Mutating a minibinder against a DUF2795 domain-containing protein

The target was a DUF2795 domain-containing protein from Cupriavidus.

Target sequence: MTTRTKQDHGTRSQAGEQGGKSGGGEDTGMPNPIELQRALKGVDYPASRDQLLDKAREAGADASITEALEGIPDREYEDPAQVSEAVAHKR

Starting binder: SLRMSRREQLRALREGMRPIFEHIPDLARDIYRAVERAAPGEDVEDFARVVARAGRRVARRRGMPEDADIIGELAASMFLRQARRAAQ

Co-folded model of the target and the binder:
Amino acid sequence: MTTRTKQDHGTRSQAGEQGGKSGGGEDTGMPNPIELQRALKGVDYPASRDQLLDKAREAGADASITEALEGIPDREYEDPAQVSEAVAHKR
Amino acid sequence: SLRMSRREQLRALREGMRPIFEHIPDLARDIYRAVERAAPGEDVEDFARVVARAGRRVARRRGMPEDADIIGELAASMFLRQARRAAQ
Repeated sequence: MTTRTKQDHGTRSQAGEQGGKSGGGEDTGMPNPIELQRALKGVDYPASRDQLLDKAREAGADASITEALEGIPDREYEDPAQVSEAVAHKR
Repeated sequence: SLRMSRREQLRALREGMRPIFEHIPDLARDIYRAVERAAPGEDVEDFARVVARAGRRVARRRGMPEDADIIGELAASMFLRQARRAAQ
């Protein structure tokens, strides 16, 4: 069963603004690759970082996904797997 | 078309799906085993099609039917990228 957790506590304000809190500012660059690709559905490759960000925002992607995309190199990406690799930071 | 041994292709699949292994290990393992059981040949494009089909089927079995196409396409793309890198 899918989770129905509602943690109504000022959703992104504490994570995005105070990067020094134990939960905030932890930028692993490792969002769920399925959620990432769901946000990028319909992208025409090759695509620039800005085009990926525009698509993700149009799709209503979570802040973790748009923050990860903002952190990847500003270059053209040839395919979905390359984007997932860049977001993982291990590449 | 590119050809690789079965062992090399399975290695490329495992390594290519590393982000899925790290976040959803049971999904990645089920896809890997489904591809392994299908015993695809040495044509890399045929192997990628088997990966995509396995990804869709496994996703549906695991209660993720809305993600089946995404999972299948991503797994196949991750495999192809890794396989092409290995061929250089």

All structures and effects here come from comparing computed models, and none was measured.

Trial 1 combined I24Y and L74W. The binder's loop residue Ile24 had only grazed target Asn32 and Ile34, while Leu74, in helix 4, lay against target Pro33, Gln37 and Pro80. The variant showed greatly reduced predicted binding. Tyr24 hydrogen-bonded to Asn32, but the binder shifted, and Trp74 touched Pro33 and Ser84 while losing Gln37 and Pro80. The indole may have been too bulky, though either mutation could have been responsible.

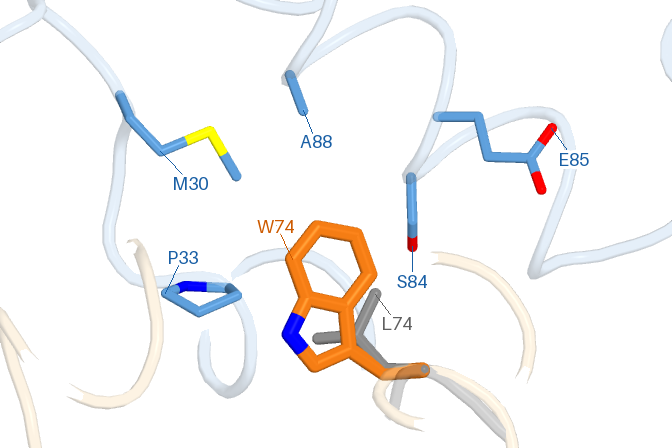
L74W near target Pro33 and Ser84, with the old binder overlaid on the new pose, the old side chain gray, the new one orange and target residues blue. Here and below, any dashes link polar atoms that lie close in one sampled model; the text goes by what most predictions agree on, which may be fewer bonds.

Trial 2 tested S77T in helix 4, where the serine just brushed target Pro80 and Ala81. The models suggested that it disfavored complex formation. Thr77 rested on Ala81, but the binder's His23 lost its hydrogen bond to the backbone of target Met30. In this parent, the extra methyl group may have disturbed the fit elsewhere.

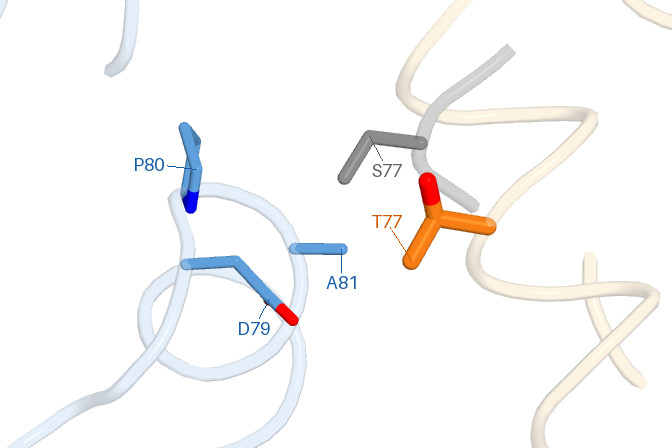
S77T beside target Asp79, Pro80 and Ala81.

Trial 3 paired H23I with R81K. Besides making that hydrogen bond, the binder's His23 lay along target Met30 through Pro33. Its Arg81, in helix 4, formed salt bridges with target Asp79 and Glu85 and touched Ala81 and Gln82. Compared with the parent, this binder lost predicted affinity. Ile23 gave up the hydrogen bond and Pro31, and Lys81 no longer reached Asp79. Lysine spans two carboxylates less readily than arginine does, a plausible cost that the pairing could not establish.

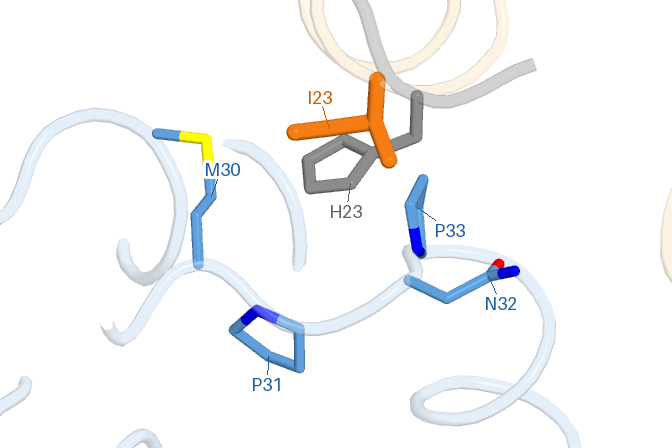
H23I next to target Met30, Pro31, Asn32 and Pro33.

Trial 4 tried S77F, again replacing the serine at the edge of target Pro80 and Ala81. It was predicted to weaken binding. Phe77 met Ala81 and the pose moved, bringing the binder's Ile20 onto target Pro33 but costing His23 its hydrogen bond and its contacts with Met30 and Pro33. The ring probably needed more room than this spot offered.

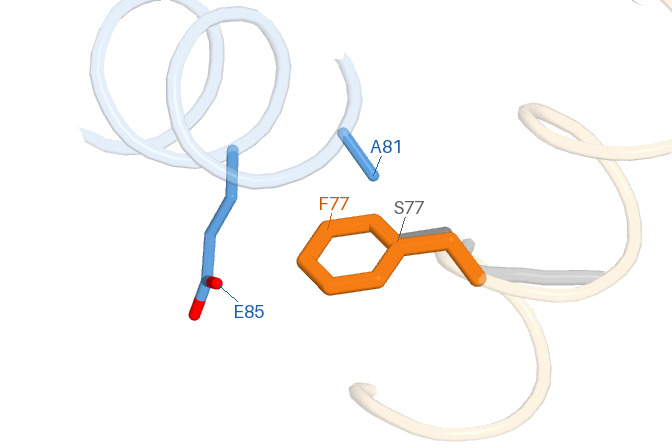
S77F with target Ala81 and Glu85, the old binder overlaid on the new pose.

Trial 5 made L74I, at the leucine touching target Pro33, Gln37 and Pro80. In the models, this severely hindered binding. Ile74 kept only Gln37. The two side chains are isomers, so shape was the likely issue: isoleucine branches next to the backbone, whereas leucine forks farther out, where it could reach the prolines.

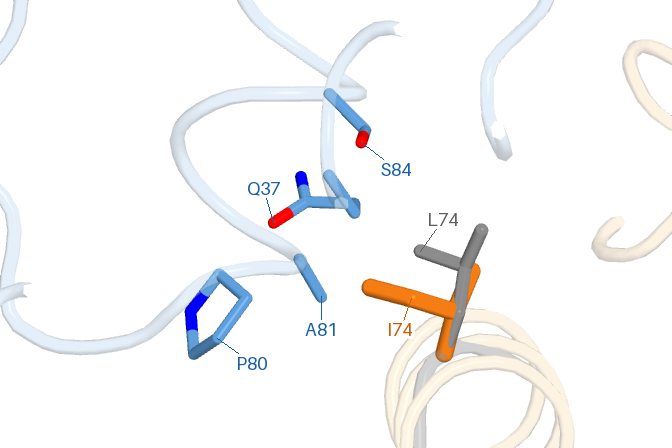
L74I among target Gln37, Pro80, Ala81 and Ser84.

Trial 6 brought together H23Q and I70L. The binder's His23 lay along target Met30 through Pro33 with its hydrogen bond, and Ile70, in helix 4, touched only target Arg38. The result was predicted to be a stronger binder and became the parent. Gln23 touched Met30 and Pro33 without the hydrogen bond, which was evidently dispensable here. Leu70 spread across Ile34, Gln37 and Arg38, and the binder's Ile20 reached Pro33. Leucine's broader coverage is an attractive explanation, but neither mutation was tested alone.

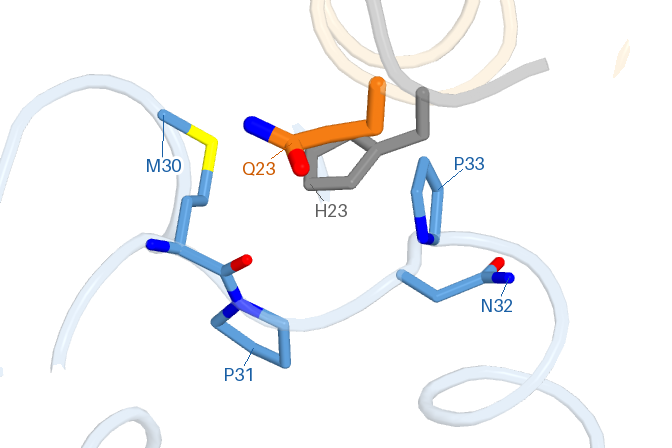
H23Q alongside target Met30, Pro31, Asn32 and Pro33.

Trial 7 tested L74A, where the new parent's leucine contacted target Gln37 and Pro80. The variant showed far poorer predicted binding. The model could not place the binder reliably, so no new contacts could be read. With the tryptophan and isoleucine results, this suggested that the site needed both leucine's size and its shape.

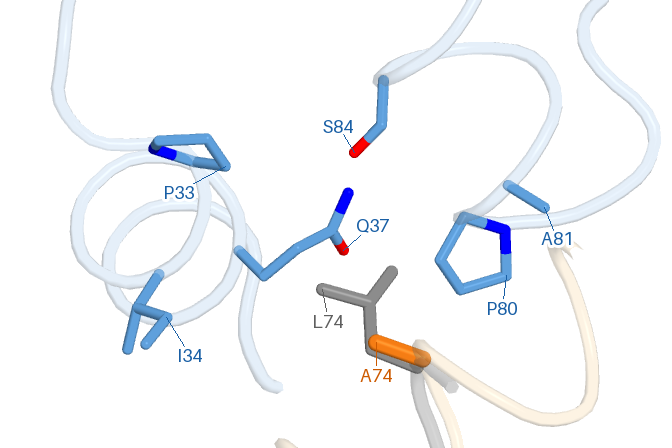
L74A with target Pro33, Gln37, Pro80 and Ala81.

Trial 8 introduced R81F, replacing the arginine that bridged target Asp79 and Glu85 and leaned on Ala81 and Gln82. The prediction was that it strongly disfavored complex formation. Phe81 touched only Glu85. The binder's Arg85 also lost its salt bridge to that glutamate, and its Ile20 left target Pro33. An uncharged ring presumably left this acidic patch without the partner it needed.

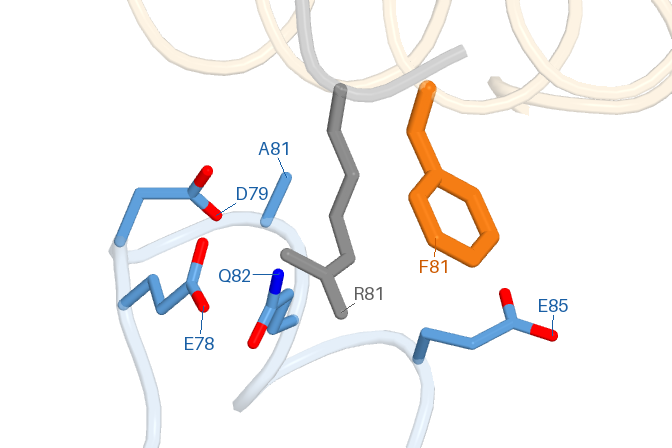
R81F near target Asp79, Ala81, Gln82 and Glu85.

Trial 9 made P19I in helix 1, where the proline in this parent touched only target Ala88. Against the parent, the binder gained predicted affinity, and P19I was carried forward. Ile19 reached Pro33, Ser84, Glu85 and Ala88, although the binder's Ile20 slipped off Pro33. The larger hydrophobic side chain probably buried more target surface, and removing a proline may also have steadied the helix.

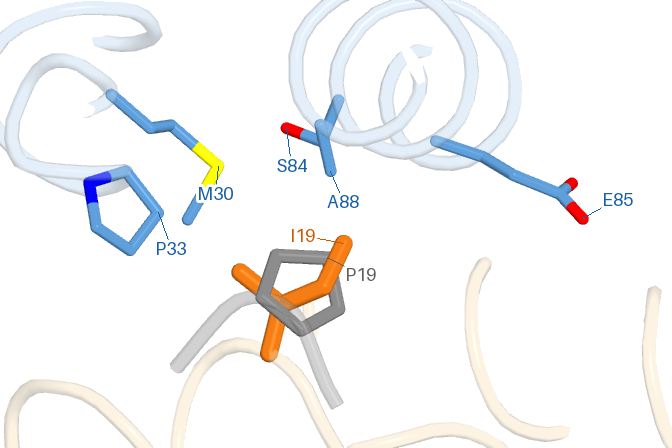
P19I facing target Pro33, Ser84, Glu85 and Ala88.

Trial 10 combined I20F and I24L. The binder's Ile20, in helix 1, now had no consistent target contact, while Ile24 sat against target Pro33 and Ile34. The pair was predicted to weaken binding. Phe20 touched both of those residues, and Leu24 kept only Ile34. The binder's Gln23 picked up target Asn32, and its Leu74 added Pro33 and Ala81. These extra contacts did not translate into a better design.

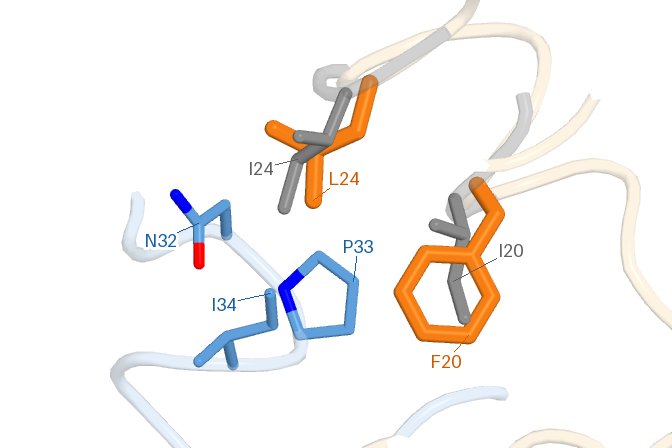
I24L and I20F by target Asn32, Pro33 and Ile34.

Trial 11 tested I20F alone, at the same isoleucine with no settled partner. It hindered modelled binding. Phe20 reached target Pro33 and the binder's Leu74 gained Ala81, but its Ile19, Leu70 and Met78 lost target Ser84, Ile34 and Ala81, respectively. The ring may have reached the target at the expense of a good fit around it.

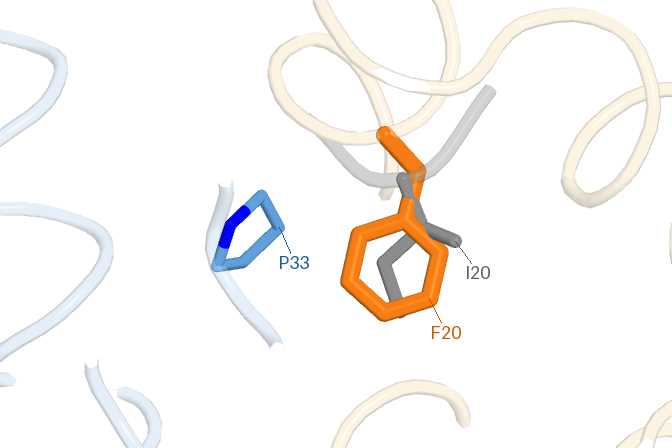
I20F next to target Pro33.

Trial 12 paired S77T with Q82H, both in helix 4. In this parent, Ser77 touched target Asp79 and hydrogen-bonded to the backbone of target Ala81, while the binder's Gln82 had no lasting contact. The variant was predicted to be a weaker binder than the parent. Thr77 touched Asp79 and Ala81 without the hydrogen bond, and His82 skimmed target Glu85. The binder's Ile19 lost Pro33 and Ser84, and its Leu74 traded Pro80 for Ala81. This trial could not apportion the loss between the two mutations.

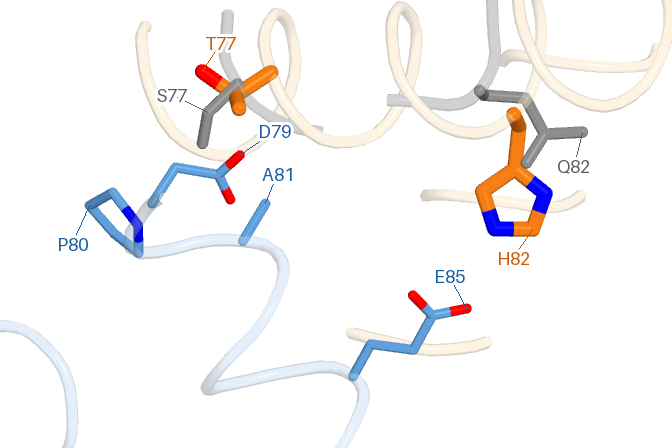
S77T and Q82H with target Asp79, Pro80, Ala81 and Glu85.

Trial 13 made R7S, at a helix 1 arginine with no regular target contact. The variant showed essentially unchanged predicted binding and was not kept. Ser7 also stayed clear of the target, which probably explained why losing the charge mattered so little.

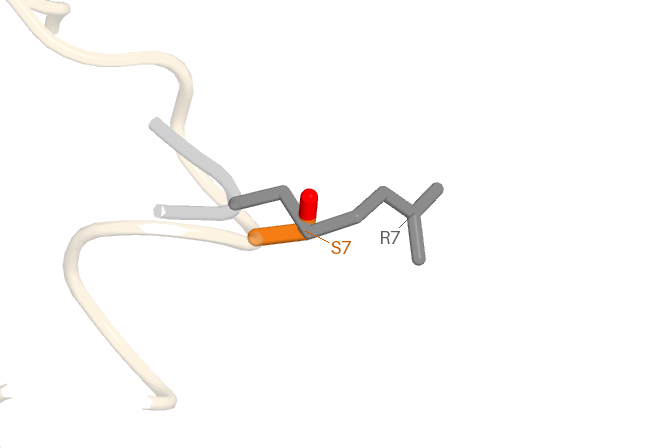
R7S, with no target residue close enough to draw.

Trial 14 combined E8A and I20F, at helix 1 positions that both lacked a stable target contact. By the models, the pair disfavored complex formation. Ala8 stayed off the target, Phe20 again met target Pro33, and the binder's Leu74 gained Ala81. Since I20F alone had also lost ground, it was the likelier cause.

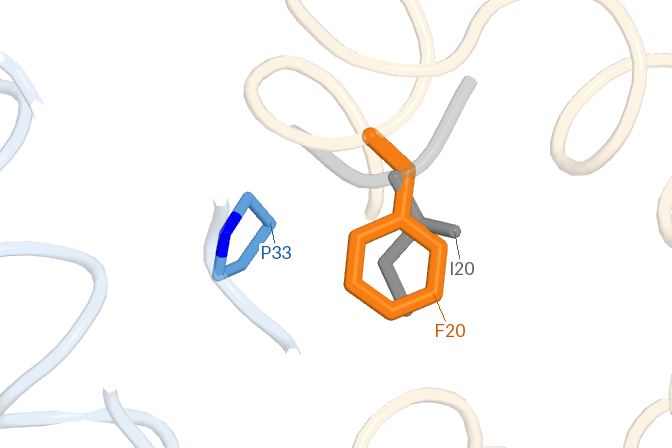
I20F beside target Pro33.

Trial 15 tested E8A alone, replacing that same glutamate outside the interface. Relative to the parent, there was no appreciable change in predicted affinity, and the parent stayed. Ala8 found no partner, supporting the view that Phe20 had caused the preceding loss.

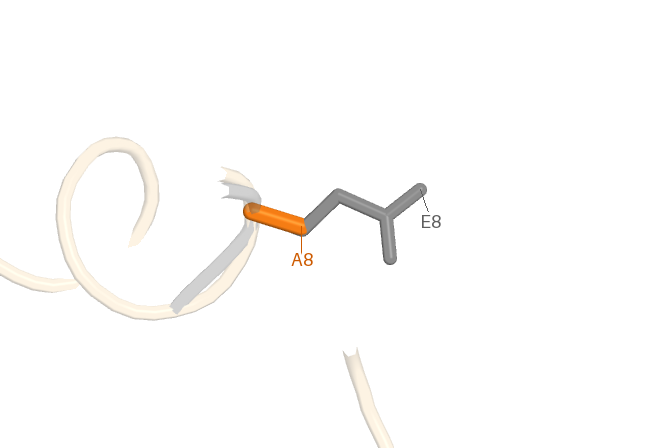
E8A, with the old binder overlaid on the new pose and no target residue near enough to show.

Trial 16 joined R7S and S77T. The binder's Arg7 was away from the interface, and Ser77 touched target Asp79 and hydrogen-bonded to the Ala81 backbone. The pair was predicted to strengthen binding, and both mutations entered the parent. Ser7 remained free, Thr77 lay against Asp79 and Ala81, and the binder's Leu74 gained Ala81. Because R7S alone had been neutral, tighter packing around threonine's methyl group was the likelier source, though a joint effect was possible. S77T had fared worse in the starting binder and alongside Q82H, so any benefit depended on the surrounding sequence.

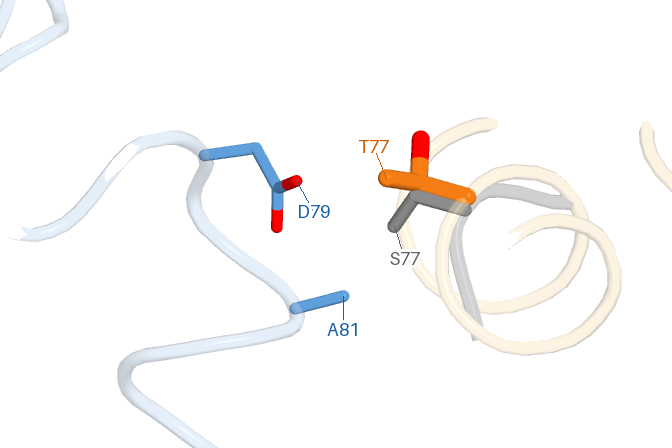
S77T against target Asp79 and Ala81, the old binder overlaid on the new pose.

Trial 17 combined G16A and I20F in helix 1. The binder's Gly16 had no persistent target contact, and Ile20 now rested on target Ser84. Together they greatly hindered predicted binding. Ala16 made no contact and Phe20 kept Ser84, while the binder's Ile19 lost target Glu85 and its Leu74 lost Ala81. Adding bulk at two sites a helical turn apart may have altered how the binder sat.

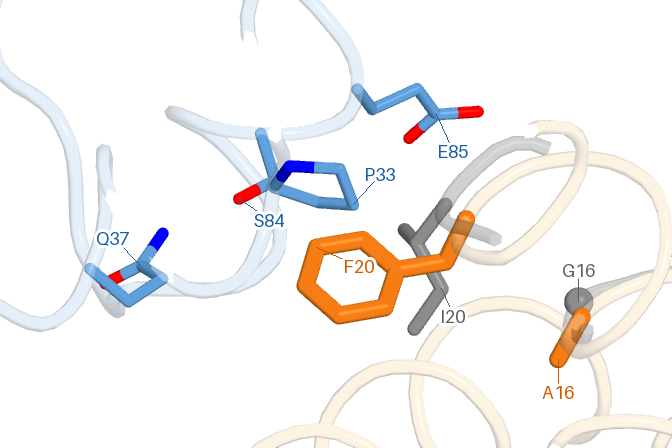
I20F and G16A near target Pro33, Gln37, Ser84 and Glu85.

Trial 18 made I20F alone in this parent, replacing the isoleucine on target Ser84. The prediction was a weaker binder than the parent. Phe20 touched target Pro33 instead, and the binder's Ile24 lost its contact there, again suggesting that the ring unsettled its neighbors. The drop was smaller than in trial 17, so G16A had probably added a cost of its own.

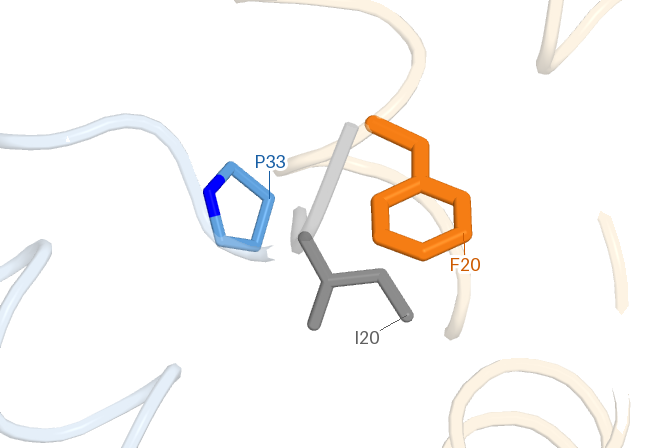
I20F at target Pro33, the old binder overlaid on the new pose.

Trial 19 tested Q82H, where the binder's glutamine only just reached target Glu85. The variant showed sharply reduced predicted binding. His82 made the same marginal contact, so the contacts did not explain the drop. The result did make Q82H a suspect for the loss in trial 12.

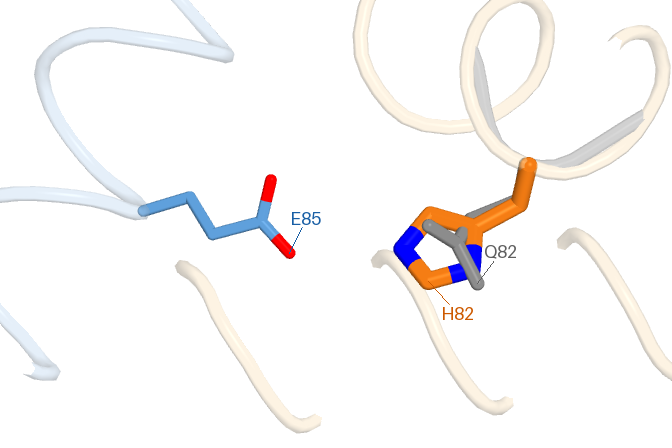
Q82H near target Glu85, the old binder overlaid on the new pose.

The best design came from trial 16 and carried R7S, P19I, H23Q, I70L and S77T. It had a confidently modelled interface and was predicted to bind far better than the starting binder.

Final binder: SLRMSRSEQLRALREGMRIIFEQIPDLARDIYRAVERAAPGEDVEDFARVVARAGRRVARRRGMPEDADLIGELAATMFLRQARRAAQ

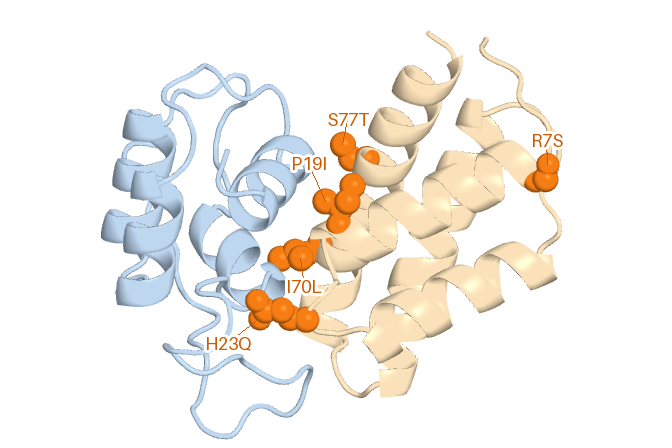
The whole final complex, with the target pale blue, the binder pale orange and the side chains that differ from the start shown as orange spheres.

For this target, the predictions favored a binder whose helix 4 combined aliphatic packing with complementary charges. Leucine at 74, against target Gln37, Pro80 and Ala81, was preferred to every alternative tried. Beside it, Leu70 covered target Ile34, Gln37 and Arg38, and threonine at 77 suited target Asp79 and Ala81 in the improved background. Arginine was favored at 81, facing the acidic patch of target Asp79 and Glu85, where the binder's Arg85 added another salt bridge. The binder's Asp67 paired with target Arg38, and its Ile71 and Met78 covered target Ile34 and Ala81, though 67, 71, 78 and 85 were never varied.

On helix 1 and the following loop, the models favored isoleucine at 19 and 20, near target Glu85 and Ser84. The best design also kept Ile24 on target Pro33 and Ile34 and had Gln23 on Met30. Mutations at binder positions 7 and 8 made little difference alone. The predictions argued against phenylalanine at 20, 77 or 81, any of the tested replacements for Leu74, histidine at 82, and probably alanine at 16. Every design with an added aromatic ring fared worse, even when the ring made new contacts.